# Recognition of the copper chaperone PCu(A)C by a nanobody

The starting design was a 112-residue nanobody (VHH) modelled against the copper chaperone PCu(A)C from Nevskia.

Target sequence: MPSRLTAACLAFATLLPFAASAHDYTTGKMKVLHPWTDPTPAGTASAPLRLRIVEIQADDRLLAAETPVAARIEVIPAAGDAEPGIALINGQDLKLGDEDARGGARLRLHGINTQLFFGREYPLNLHFAKAGMVEAGLIISDPE

Starting nanobody: EVQLVESGGGLVQAGGSLRLSCVASGITLKNNILAWYRQPPGNERDWVATIVGSFTYYADSVKGRFTVSRDNAKNTLYLQMNSLEPEDTATYYCWDVRYNIWGQGTLVTVSS

Numbering runs sequentially along each chain and follows no antibody scheme. All structures and effects on binding described here came from computation, not experiment.

The nanobody sat across several target strands and their neighbouring loops. Its CDR1 residue Ile33 rested on target Leu63. In CDR2, Val52, Phe55 and Tyr57 together covered target Arg61, Leu63, Glu83, Pro84 and Ala129, with Tyr57 hydrogen bonding to Glu83. The binder's Trp47 and Thr50 hydrogen bonded to the backbone of target Ala129. In CDR3, Trp95, Val97 and Asn100 lay against target His127, Gly132 and Met133, while Arg98 formed a salt bridge with target Glu66.

Each trial made one replacement in the template, meaning the best design so far, and was judged against it.

## Trial 1: p.Val97Pro

With p.Val97Pro in CDR3, predicted affinity decreased. Valine had rested against target His127, but the variant could not be placed reliably. Proline restricts the backbone and removes its amide hydrogen, which may have disturbed the loop.

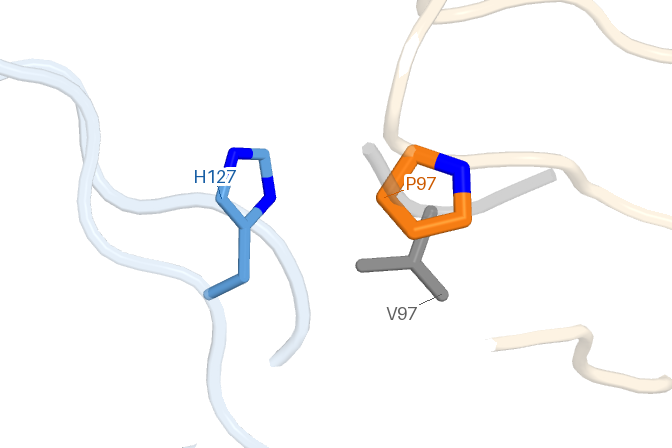
The p.Val97Pro variant laid onto the template's pose near His127, with the old side chain gray, the new one orange and target residues blue. Each close-up shows one of several predicted models, with close polar atoms joined by dashes; the text follows the consensus of the predictions, so the two can differ.

## Trial 2: p.Tyr57Gly

The CDR2 replacement p.Tyr57Gly was predicted to bind much worse. Tyrosine had contacted target Arg61 and Ala129 and hydrogen bonded to Glu83. Glycine has no side chain to do either job, and no dependable binding arrangement emerged.

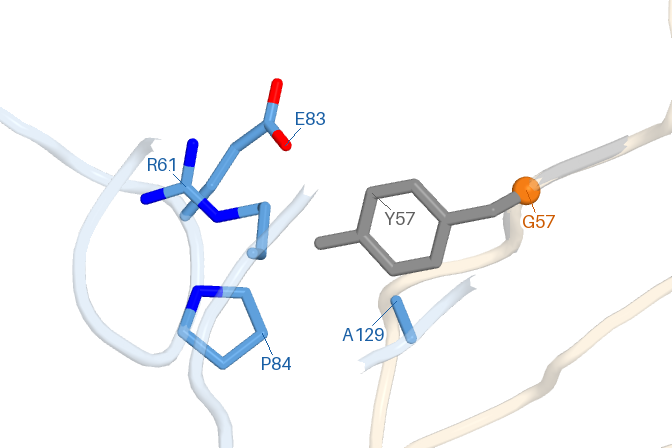
The p.Tyr57Gly variant laid onto the template's pose, with target Arg61, Glu83, Pro84 and Ala129.

## Trial 3: p.Tyr57His

Predicted affinity was far lower with p.Tyr57His, and the placement was again uncertain. Histidine is aromatic and can hydrogen bond, but its smaller, more polar ring probably could not cover the same stretch of target surface as tyrosine.

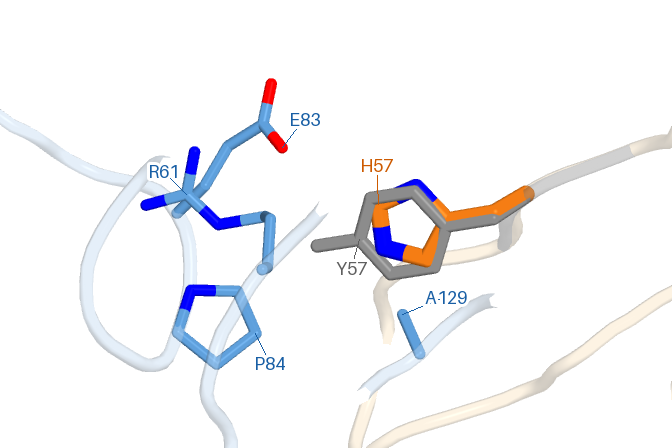
The p.Tyr57His variant superposed on the template's pose, beside target Arg61, Glu83, Pro84 and Ala129.

## Trial 4: p.Ile33Thr

On making p.Ile33Thr in CDR1, the modelled interface deteriorated sharply. Isoleucine had lain against target Leu63, whereas the variant had no trustworthy pose. Threonine keeps the branched shape but is shorter and carries a hydroxyl, probably a poor partner for leucine.

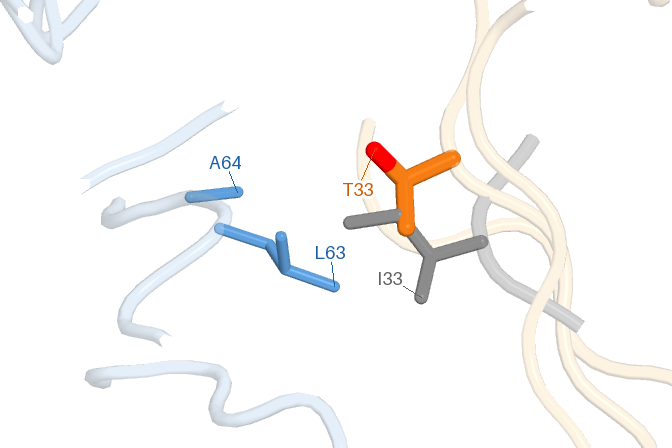
The p.Ile33Thr replacement beside target Leu63 and Ala64.

## Trial 5: p.Phe55Tyr

The p.Phe55Tyr variant, altered in CDR2, was predicted to bind worse. The ring still met target Glu83 and Pro84, and the new residue added a hydrogen bond to the backbone of Ala82. These contacts do not explain the decline, although stripping water from a hydroxyl can cost more than a new bond returns.

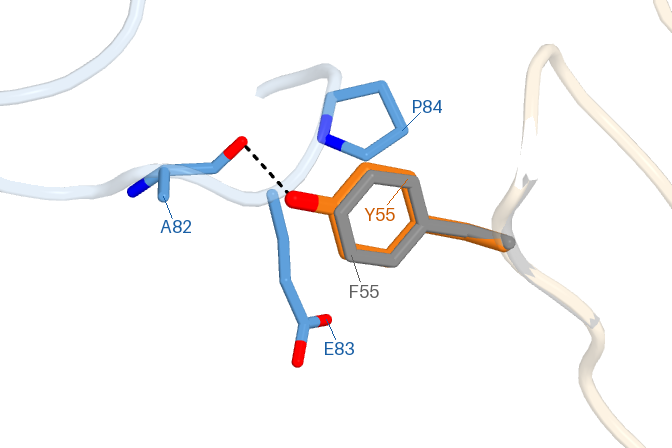
The p.Phe55Tyr replacement near target Ala82, Glu83 and Pro84, with the old binder laid onto the new pose.

## Trial 6: p.Trp95Tyr

With p.Trp95Tyr in CDR3, predicted affinity increased greatly. Tryptophan had pressed against target Gly132 and Met133, whereas tyrosine hydrogen bonded to the Met133 backbone. The pose shifted: binder Val97 gained contact with target Gly132, while Val52 left target Pro84 and Tyr57 left target Ala129. The smaller ring and its hydroxyl may have allowed a better fit against exposed backbone. This variant became the template.

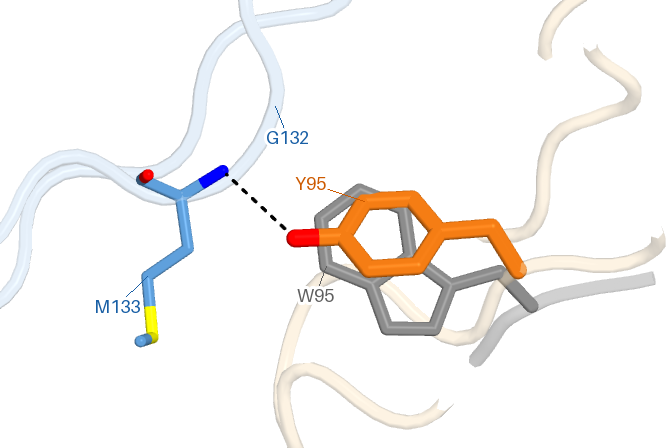
The p.Trp95Tyr replacement beside target Gly132 and Met133.

## Trial 7: p.Arg98Lys

Predicted affinity was essentially unchanged by p.Arg98Lys in CDR3. Arginine had lain along target Glu66 and formed a salt bridge with it. Lysine kept the positive charge but rested on target His127 instead, suggesting that the bridge was dispensable. The template retained arginine.

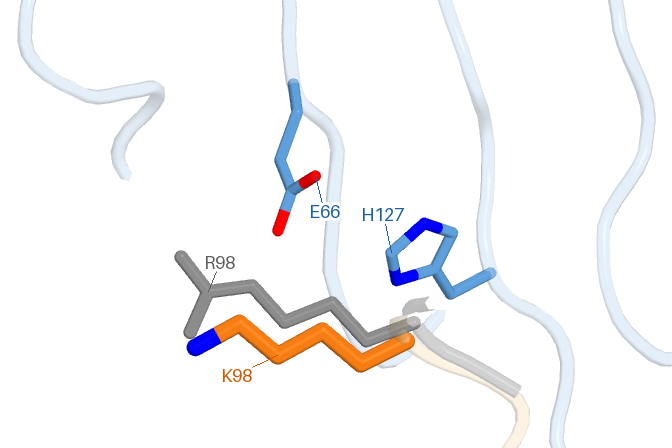
The p.Arg98Lys replacement with target Glu66 and His127.

## Trial 8: p.Asn100Leu

The modelled interface deteriorated markedly with p.Asn100Leu in CDR3. Asparagine had contacted target Met133, but leucine lay against target Glu66 in a shifted pose. Binder Tyr37 and Tyr95 lost their hydrogen bonds to the backbone of target Lys130 and Met133, respectively, and Thr50 no longer packed against target Ala129. New contacts from binder Trp47 and Tyr57 to the same target loop apparently did not compensate.

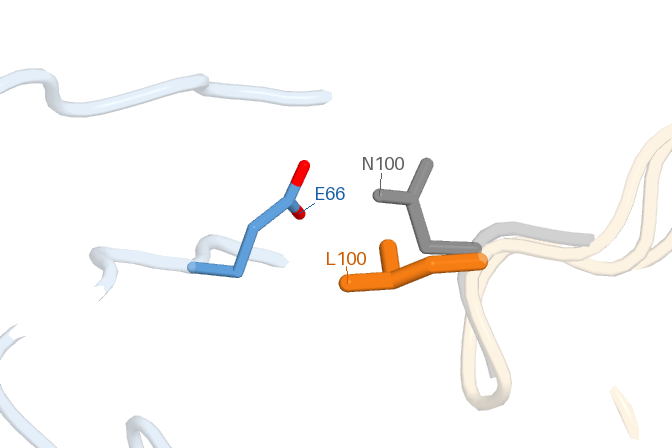
The p.Asn100Leu replacement near target Glu66, with the old binder laid onto the new pose.

## Trial 9: p.Tyr57Arg

The p.Tyr57Arg variant was predicted to bind far worse. In this template, tyrosine touched target Arg61 and hydrogen bonded to Glu83. Arginine might in principle pair with that glutamate, but it would also bring a positive charge near Arg61, and no reliable pose was found. As with glycine and histidine, losing the broad tyrosine ring may have been the main cost.

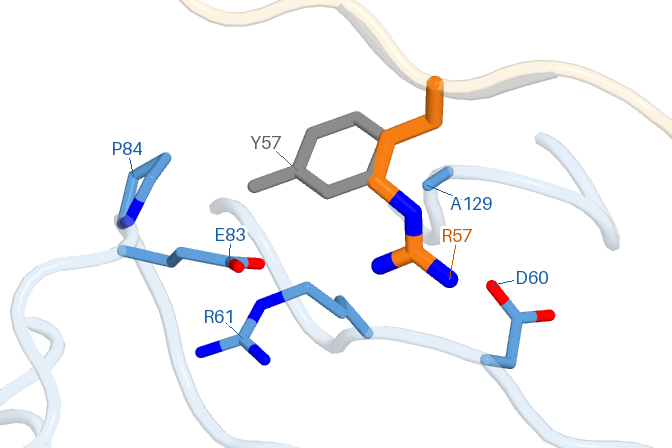
The p.Tyr57Arg variant laid onto the template's pose, with target Asp60, Arg61, Glu83, Pro84 and Ala129.

## Trial 10: p.Arg98Ala

Predicted affinity decreased steeply with p.Arg98Ala. The salt bridge disappeared, and alanine only grazed target Glu66 and His127. Since lysine had given up the bridge without penalty, that loss alone was an unlikely explanation.

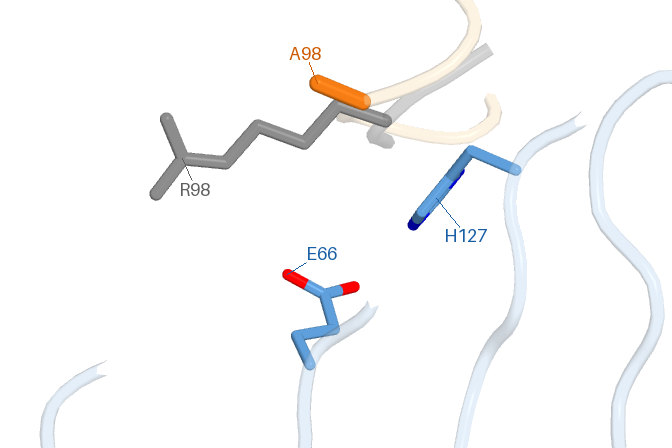
The p.Arg98Ala replacement near target Glu66 and His127.

## Trial 11: p.Arg98Ser

With p.Arg98Ser, predicted affinity stayed about level, and the template was kept. Like alanine, serine formed no salt bridge and scarcely reached target Glu66 or His127, so the contacts do not account for their different outcomes. Polarity may have mattered more here than charge or length.

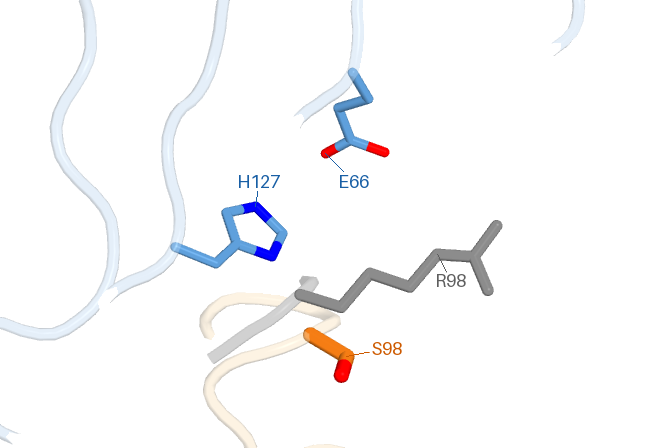
The p.Arg98Ser replacement near target Glu66 and His127.

## Trial 12: p.Val97Gln

Predicted affinity was much lower for p.Val97Gln. Valine now nestled among target His127, Gly132 and Met133, and the glutamine variant could not be positioned with confidence. A polar amide may have been hard to accommodate in this close-packed spot.

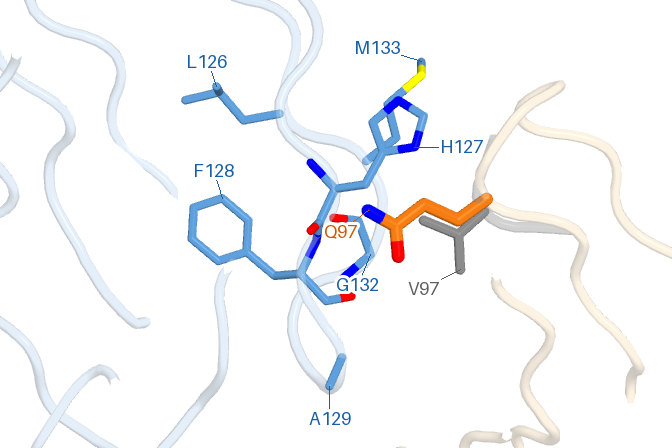
The p.Val97Gln variant laid onto the template's pose, with target Leu126, His127, Phe128, Ala129, Gly132 and Met133.

## Trial 13: p.Val97Met

The p.Val97Met variant was predicted to bind about as well as the template. Methionine kept contact with target His127 and Gly132, exchanged Met133 for Phe128 and Ala129, and hydrogen bonded through its own backbone to His127. Binder Tyr95, however, lost its bond to the target Met133 backbone. Gains and losses seemingly balanced, and valine stayed.

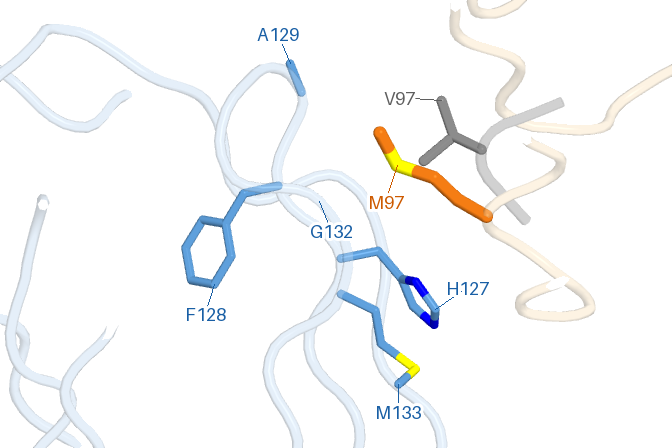
The p.Val97Met replacement among target His127, Phe128, Ala129, Gly132 and Met133.

## Trial 14: p.Val52Leu

The modelled interface improved with p.Val52Leu in CDR2. Both side chains rested on target Leu63, but the longer leucine may have filled the space more fully. Binder Tyr57 gained contacts with target Leu63 and Ala129 while losing its hydrogen bond to Glu83, suggesting that its packing mattered more than that bond. This variant became the template, carrying Tyr95 forward.

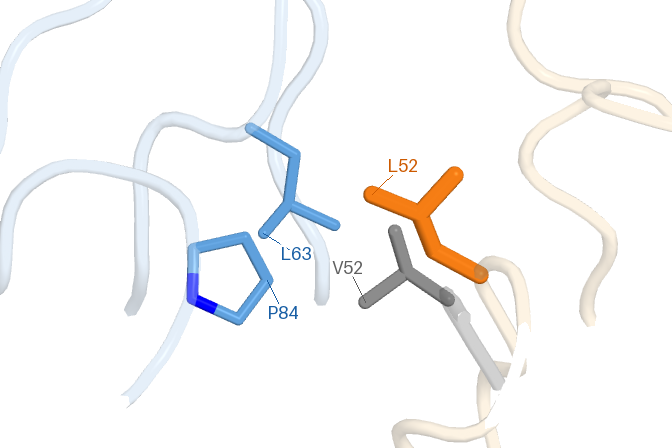
The p.Val52Leu replacement beside target Leu63 and Pro84.

## Trial 15: p.Val97Leu

With p.Val97Leu, predicted affinity decreased greatly. Leucine kept target His127 and reached Ala64, but left Gly132 and Met133. Binder Trp47 gained packing against target Ala129, while Ile33 lost target His127, Arg98 lost its packing against target Glu66, and Tyr95 lost its hydrogen bond. Because methionine had been tolerated, shape was a likelier cause than size: leucine's forked tip adapts less readily than an unbranched chain.

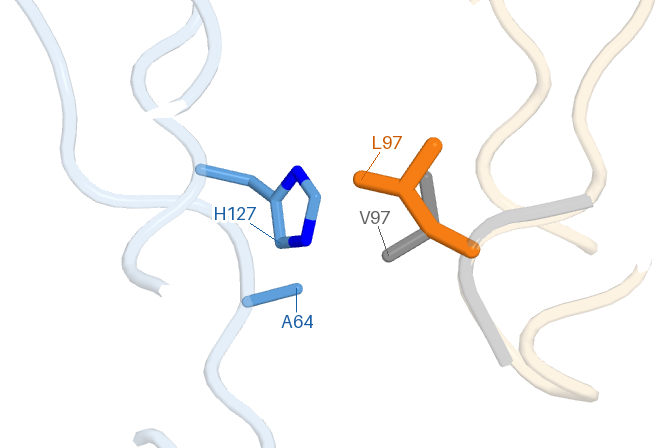
The p.Val97Leu replacement near target Ala64 and His127, with the old binder laid onto the new pose.

## Trial 16: p.Ile33Thr

In the current template, p.Ile33Thr was predicted to bind much worse. Isoleucine here touched both target Leu63 and His127, and threonine again left the pose uncertain. The same result in two backgrounds supported a need for nonpolar bulk.

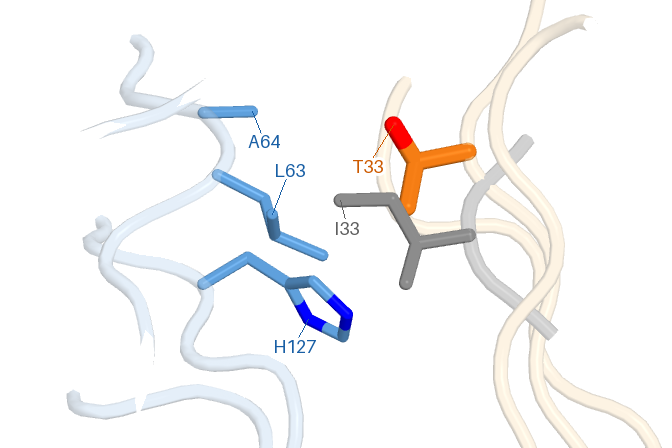
The p.Ile33Thr replacement with target Leu63, Ala64 and His127.

## Trial 17: p.Asn100Ile

Predicted affinity was far lower with p.Asn100Ile. Isoleucine gave up asparagine's contact with target Met133 and only brushed Glu66 and Asn125. As the pose shifted, binder Trp47 gained packing against target Ala129 and Tyr95 against target His127, but Ile33 and Thr50 lost packing and Tyr37 lost its hydrogen bond to the target backbone. Like leucine, this branched hydrophobe seemed to unsettle the wider interface.

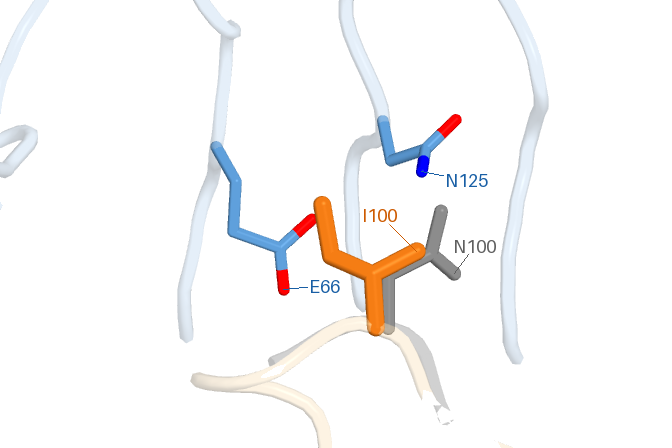
The p.Asn100Ile replacement near target Glu66 and Asn125, with the old binder laid onto the new pose.

## The final design and the target's preferences

The best design combined p.Trp95Tyr and p.Val52Leu. Its interface was modelled with confidence, and its predicted affinity was far higher than that of the starting nanobody.

Final nanobody: EVQLVESGGGLVQAGGSLRLSCVASGITLKNNILAWYRQPPGNERDWVATILGSFTYYADSVKGRFTVSRDNAKNTLYLQMNSLEPEDTATYYCYDVRYNIWGQGTLVTVSS

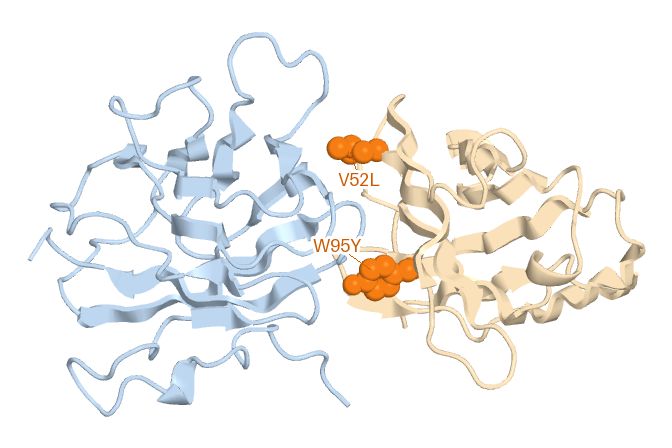
The final complex, with the target pale blue, the binder pale orange and the side chains that differ from the start as orange spheres.

The predictions favored nonpolar cover over target Leu63, supplied by binder Ile33, Leu52 and the ring of Tyr57, with Phe55 against target Glu83 and Pro84. Along the target's Ala129 to Met133 stretch, they favored a binder that engaged the backbone, as Tyr37, Trp47, Thr50 and Tyr95 did, although the first three were never varied.

In CDR3, the models preferred tyrosine to tryptophan at 95, valine or flexible methionine at 97, and asparagine at 100. Position 98 accepted arginine, lysine or serine, so a salt bridge to target Glu66 appeared optional.

The predictions weighed against threonine at binder position 33, tyrosine at 55, and glycine, histidine or arginine at 57. They also disfavored proline, glutamine or leucine at 97, alanine at 98, and leucine or isoleucine at 100. Overall, they favored a close fit around target Leu63 and the backbone near Met133 over simply adding hydrophobic bulk or hydrogen bonds.